# Swapping residues in a minibinder against RNA 2',3'-cyclic phosphodiesterase

The target is RNA 2',3'-cyclic phosphodiesterase from Marinobacter.

Target sequence: MPKLFFGLEIPETIKPDLLRVQKPVDGARWQNEQQLHLTLAFLGQVDEHRVALACDLARKVTAPPCELDVRGVGCFGSPDHPKILWAGVTPEQALSELQQSLAAQLISGGFKLKNQPFKPHITLSRFRARAGSVAAMLKAHENTAFGTLPVNDFVLFESTPRPEGSVYTVLERFVLAH

Starting binder: MLTLKERAEQFLEENGFDVNMLSDDVEFYDGEDGELAYHVFYDGMLYSAIYVYLKNDEFVKIER

Modelled complex:
Amino acid sequence: MPKLFFGLEIPETIKPDLLRVQKPVDGARWQNEQQLHLTLAFLGQVDEHRVALACDLARKVTAPPCELDVRGVGCFGSPDHPKILWAGVTPEQALSELQQSLAAQLISGGFKLKNQPFKPHITLSRFRARAGSVAAMLKAHENTAFGTLPVNDFVLFESTPRPEGSVYTVLERFVLAH
Amino acid sequence: MLTLKERAEQFLEENGFDVNMLSDDVEFYDGEDGELAYHVFYDGMLYSAIYVYLKNDEFVKIER
């Protein structure tokens, strides 16, 4: 069963600055250039026959294109016991219409989604248990500007596990229209 | 014969986790008493990691 999520691709123009955040931290599992993305909706494992349904629902999404400023570094977990290090986007609300429309369509088709606040972010690293602190990195990058993320489309990703990390493959692209 | 990943997923399921919603970002197991970590995505947003502990080839603990 393929593992799927909807998300945004990261422009090549901003990837170098995102990758430059990387520094040695115990237990860090840094994302590489091909792994950077912004998740809109995580579907998990999906039966093969339901992939076409997910795409049909995504085609019904209505939201305006927008433009995000990729800025600042935060973490999930705590600075001294991090779970995820991420780059933020502003304004976060610019993605609300897109995310809400997509979530509503997917739920209408019987997909299960978590009822949690949407926090848009670009994962830079995941961490093993008992990882080192990221407090210095958070302070250093509190207001770092990484560049612009134009949102003119979104994509369906397949996540494929590999020994060296997950590979994300674009299965379909959904262009936003006014 | 189940893989170590499949055994860990079974253990998580028995403890109330929805294994279909787990990410593929699985930390390497590298020893008999090593650590397994599964990153869990809930709707693509939040958590983070669930750490599954193995001791003497028996799953003994889940940590969030």

Every structure and change in binding here is computed, not measured.

## p.Glu27Gln

The binder's strand residue Glu27 lies against target Arg29 and Arg128, forming a salt bridge with the latter. Is p.Glu27Gln predicted to bind worse than the starting design?

No, it is equivalent, so the start remains the incumbent. Gln27 keeps only the Arg29 contact, suggesting that the salt bridge contributes little.

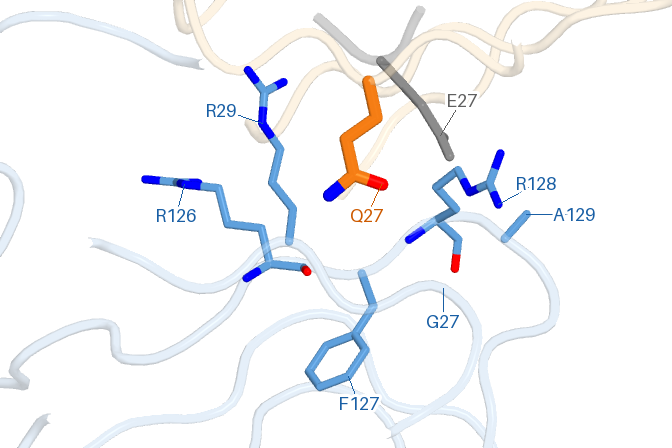
p.Glu27Gln near target Arg29 and Arg128, with the old side chain gray, the new one orange and target residues blue. Only one of the repeated predictions is pictured each time, with dashes for its possible hydrogen bonds; the text counts only contacts that most of the models share.

## p.Met45Trp

Met45, in a binder loop, rests on target Pro117 and Lys119. Is p.Met45Trp a stronger or weaker predicted binder?

Neither; it matches the incumbent, which stays. Trp45 only grazes target Gln116 and Pro117, so its extra bulk apparently finds nothing to fill.

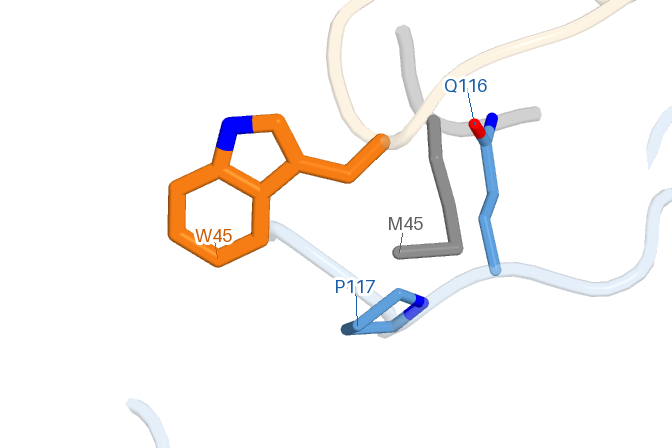
p.Met45Trp beside target Gln116 and Pro117, with the old binder overlaid on the new pose.

## p.Tyr42Leu and p.Ser48Asp

The binder's strand residue Tyr42 leans on target Lys114, and its loop residue Ser48 hydrogen-bonds to target Lys83. What do p.Tyr42Leu and p.Ser48Asp together do to predicted affinity?

It rises sharply, and this design becomes the incumbent. Asp48 forms a salt bridge with Lys83, while Leu42 has no lasting target contact. Binder Val19 gains a backbone hydrogen bond to target Lys3, and binder Phe41 meets target Ile84. The charge pair is a plausible cause, but neither swap is tested alone.

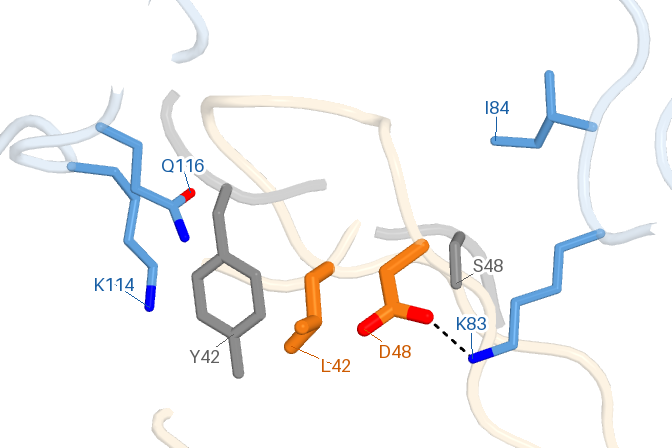
p.Tyr42Leu and p.Ser48Asp with target Lys83, Ile84, Lys114 and Gln116.

## p.Leu46Gly

The binder's loop residue Leu46 sits against target Thr39. Does p.Leu46Gly damage predicted binding?

It doesn't; binding improves, and the swap is carried forward. Gly46 makes a backbone hydrogen bond to target His121, and binder Leu42 reaches target Arg126, though binder Phe41 loses contacts. Glycine's small size and flexibility probably let the loop settle closer.

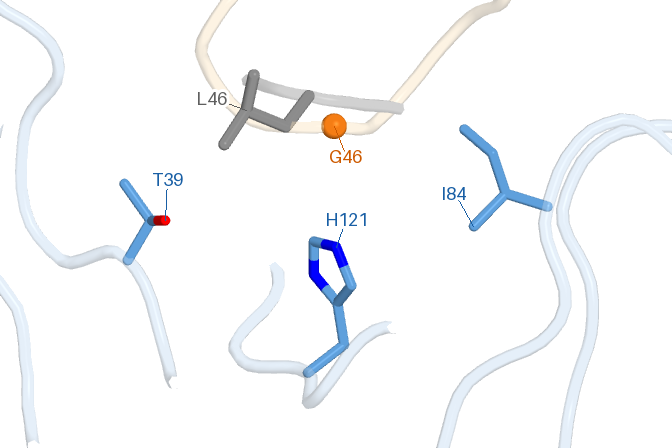
p.Leu46Gly with target Thr39, Ile84 and His121.

## p.Met45Ser

In the incumbent, binder Met45 now nestles among target Thr39, Leu40, Ala41, Phe42 and Phe118. Is p.Met45Ser expected to bind worse?

Yes, far worse. Ser45 makes a backbone hydrogen bond to target His121 but is too short to cover this largely hydrophobic patch. The earlier tolerance of tryptophan likely reflects a loop that was sitting elsewhere.

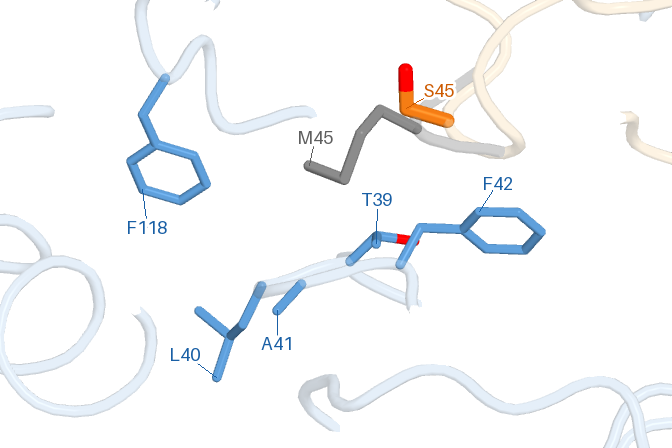
p.Met45Ser with target Thr39, Leu40, Ala41, Phe42 and Phe118.

## p.Val19Thr and p.Val26Ser

In the binder's loops, Val19 hydrogen-bonds through its backbone to target Lys3, and Val26 brushes target Arg126. Do p.Val19Thr and p.Val26Ser make a stronger or weaker predicted binder?

A weaker one. Thr19 loses the bond, Ser26 only skims target Arg29, and neighboring Asp25 loses its backbone bond to Arg126. The valines may help shape the loop, though their effects cannot be separated here.

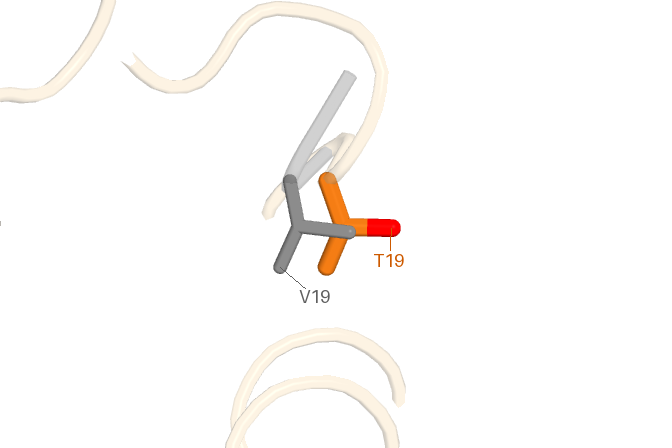
p.Val19Thr, with no target residue near enough to draw.

## p.Tyr29Phe

The binder's strand residue Tyr29 lies on target Arg128 and hydrogen-bonds to the backbone of target Ala129. How does predicted affinity respond to p.Tyr29Phe?

It falls steeply. Phe29 contacts target Arg29, Phe127 and Arg128 but has no hydroxyl to offer Ala129. The binder's Val19 bond to target Lys3 also disappears, so the hydroxyl may help position the binder as a whole.

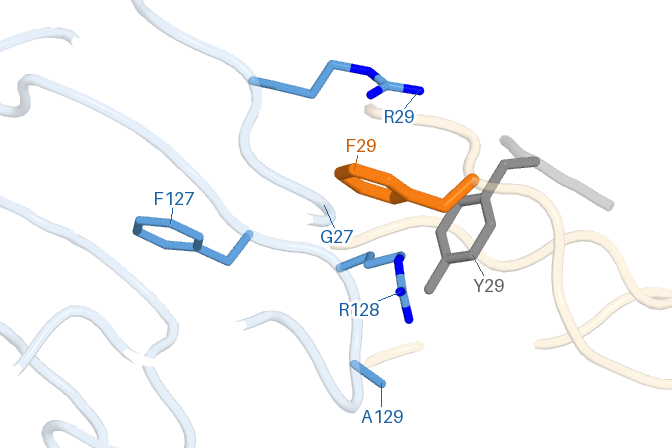
p.Tyr29Phe with target Arg29, Phe127, Arg128 and Ala129.

## p.Tyr53Thr

Tyr53, on a binder strand, hydrogen-bonds to target Arg130. Does p.Tyr53Thr harm predicted binding?

It doesn't; binding is stable, and the incumbent stays. Thr53 makes no consistent target contact, so this bond appears dispensable.

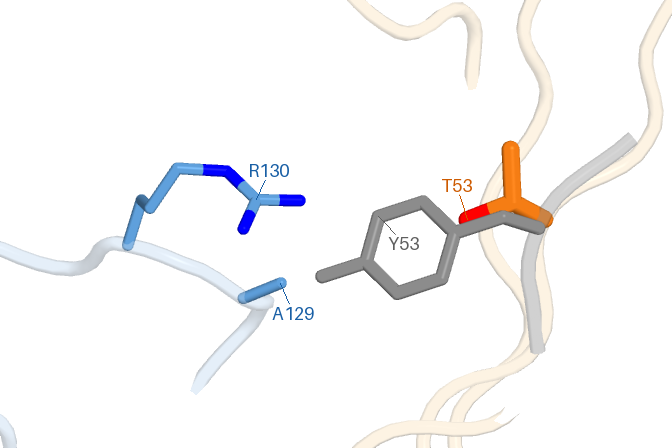
p.Tyr53Thr with target Ala129 and Arg130.

## p.Val26Met

The binder's loop residue Val26 has only glancing contact with target Arg126. Is p.Val26Met predicted to bind worse than the incumbent?

Yes, much worse. Met26 hardly reaches target Arg29, while binder Val19 and Asp25 lose their backbone bonds to target Lys3 and Arg126. Those bonds also vanish in the design carrying Ser26, hinting that a compact, branched valine supports the loop's shape.

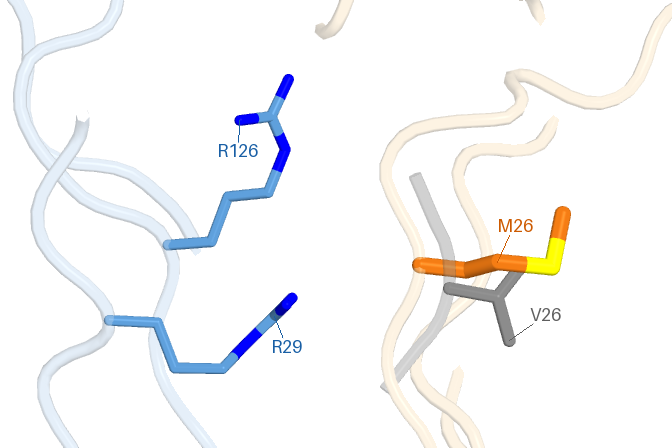
p.Val26Met with target Arg29 and Arg126.

## p.Asp18Val and p.Asp43Trp

In the binder's loops, Asp18 forms a salt bridge with target Lys112, and Asp43 just reaches target Lys114. With p.Asp18Val and p.Asp43Trp, is predicted binding stronger or weaker?

Far weaker. The complex cannot be modelled with confidence, leaving no new contacts to interpret. Replacing acids with hydrophobic groups beside lysines is plausibly costly, but neither swap can be singled out.

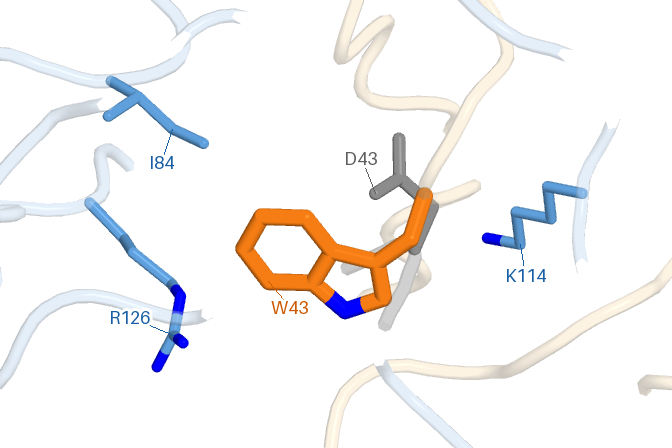
p.Asp43Trp with target Ile84, Lys114 and Arg126.

## p.Tyr47Gly and p.Ala49Leu

The binder's loop residue Tyr47 fits against target Phe76, Gln116, Lys119 and His121, and hydrogen-bonds to the Lys119 backbone. Ala49, on a binder strand, touches target Lys83 and bonds to it through its backbone. Where do p.Tyr47Gly and p.Ala49Leu take predicted affinity?

It drops a long way. Leu49 preserves the Lys83 contacts, whereas Gly47 merely grazes target Phe76, Ile84 and His121. The missing ring is the likelier cause, although leucine may contribute.

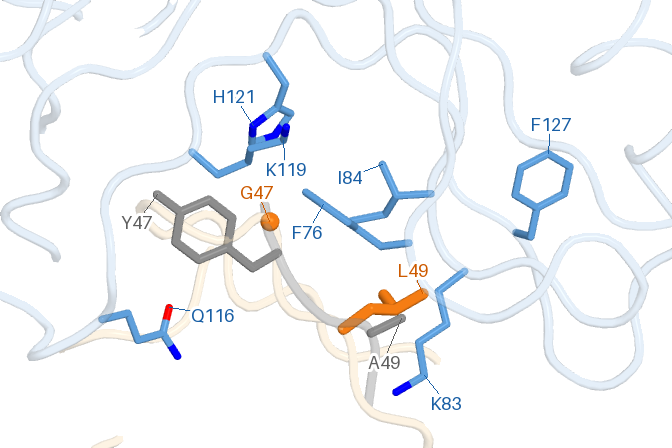
p.Tyr47Gly and p.Ala49Leu with target Phe76, Lys83, Gln116, Lys119 and His121.

## p.Glu63Ser

Glu63, on the binder's last strand, forms a salt bridge with target Arg130. Does p.Glu63Ser hurt predicted binding?

It does; binding suffers. Ser63 has no stable hold on the target, and binder Arg64 ends up near the like-charged target Lys114. Losing a negative charge probably suits this basic surface poorly.

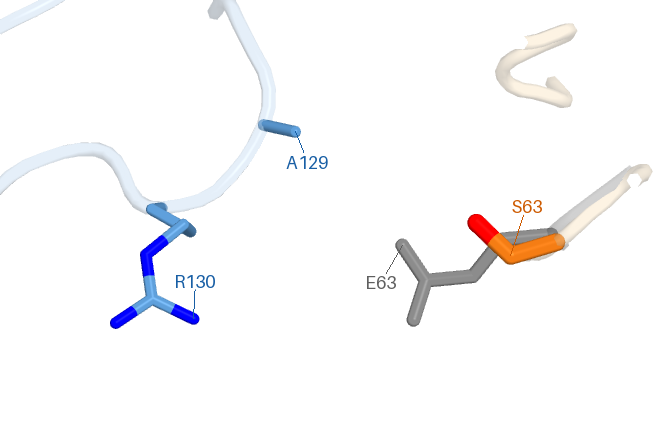
p.Glu63Ser with target Ala129 and Arg130.

## p.Met21Phe

The binder's loop residue Met21 rests on target Phe42. Is p.Met21Phe expected to bind worse than the incumbent?

No, it is better, and it becomes the incumbent. Phe21 lies against target Lys112, Leu113 and Lys114, where a flat ring likely suits the leucine and the lysines' hydrocarbon stems. Binder Asn20 also gains a hydrogen bond to the backbone of target Leu43, and binder Asp43 a salt bridge with Lys114.

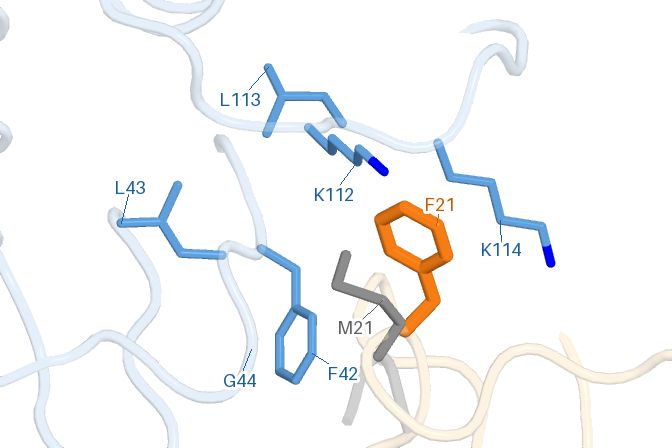
p.Met21Phe with target Phe42, Leu43, Lys112, Leu113 and Lys114.

## p.Met45Phe

Binder Met45 still occupies the patch formed by target Thr39 through Phe42 and Phe118. Is p.Met45Phe a stronger or weaker predicted binder?

A much weaker one. Phe45 keeps Thr39 and Leu40 and adds a backbone bond to target His121, but loses Ala41, Phe42 and Phe118. Given the serine result, the site seems to need methionine's reach and flexibility as well as its hydrophobicity.

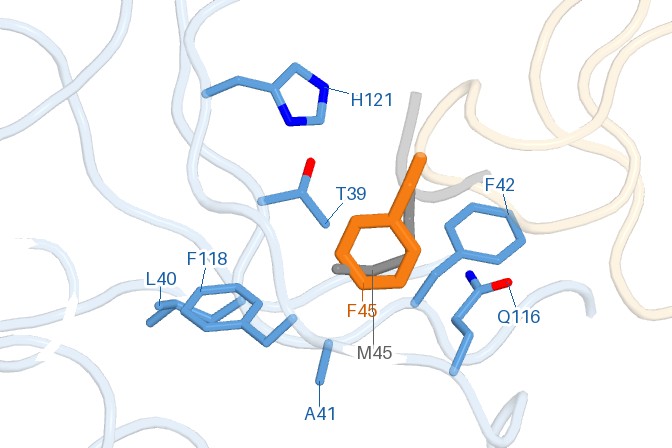
p.Met45Phe with target Thr39, Leu40, Ala41, Phe42, Phe118 and His121.

## p.Phe21Ser

The binder's Phe21 covers target Lys112, Leu113 and Lys114. What happens to predicted affinity with p.Phe21Ser?

It falls sharply. Ser21 retains only Lys114, and binder Met45 loses touch with target Phe42. With phenylalanine ahead of both methionine and serine, this position appears to reward a broad nonpolar surface.

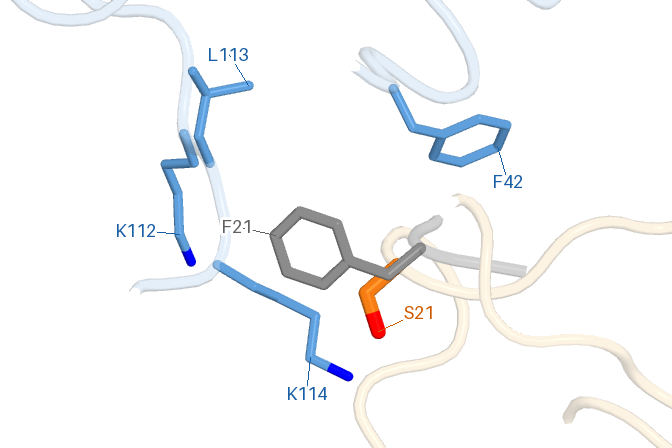
p.Phe21Ser with target Phe42, Lys112, Leu113 and Lys114.

## p.Tyr53Trp

In the incumbent, binder Tyr53 makes only light contact with target Ala129 and Arg130. Does p.Tyr53Trp damage predicted binding?

It does; binding weakens. Trp53 lies against Arg130, and binder Glu63 gains a salt bridge with the same arginine. These added contacts do not explain the decline.

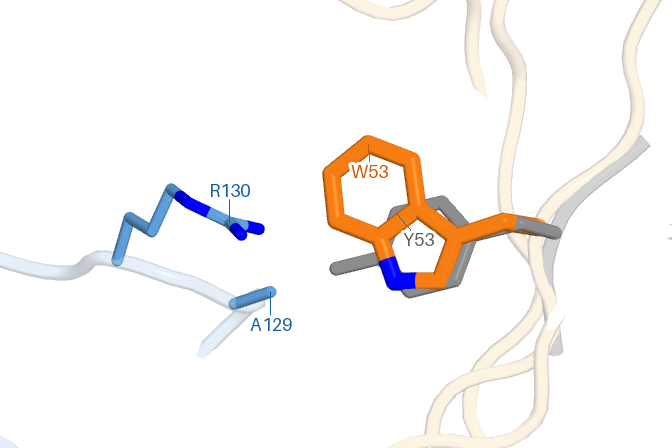
p.Tyr53Trp with target Ala129 and Arg130.

## p.Asn20Leu

The binder's loop residue Asn20 sits on target Gly44 and hydrogen-bonds to the backbone of target Leu43 and Gln45. Is p.Asn20Leu predicted to bind worse?

Yes, far worse. Leu20 touches target Lys112 instead, and binder Val19 loses its bond to target Lys3. Leucine is about asparagine's size but lacks its amide, which probably pins this loop to the target's backbone.

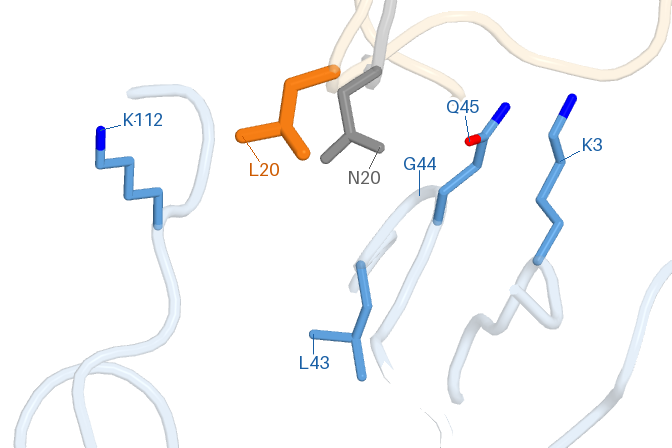
p.Asn20Leu with target Lys3, Leu43, Gly44, Gln45 and Lys112.

## What this target wants

The best design carries p.Met21Phe, p.Tyr42Leu, p.Leu46Gly and p.Ser48Asp. It has a confidently modelled interface and is predicted to bind far better than the start.

Final binder: MLTLKERAEQFLEENGFDVNFLSDDVEFYDGEDGELAYHVFLDGMGYDAIYVYLKNDEFVKIER

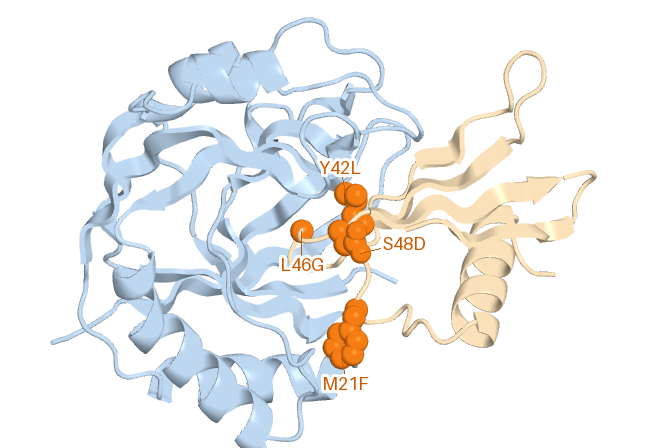
The final complex, with the target pale blue, the binder pale orange and side chains that differ from the start as orange spheres.

The predictions favor an interface carried largely by two binder loops. In one, Asn20 offers an amide to the target's backbone at Leu43 and Gln45, while Phe21 lays a ring across target Lys112 through Lys114. In the other, flexible Met45 fills the hydrophobic patch around target Phe42 and Phe118, and Gly46 brings the backbone to target His121. Tyr47 beside target Phe76 and Asp48 opposite target Lys83 also look valuable, though both are tested only in paired swaps.

Elsewhere in the binder, the predictions favor keeping Val26, the Tyr29 hydroxyl and the Glu63 acid, and probably the acids at 18 and 43 near the target's lysines. Glutamine at 27 and threonine at 53 are tolerated. They argue against serine at 21 or 45, leucine at 20, methionine at 26, tryptophan at 53, and a rigid ring at 45 once that loop is seated.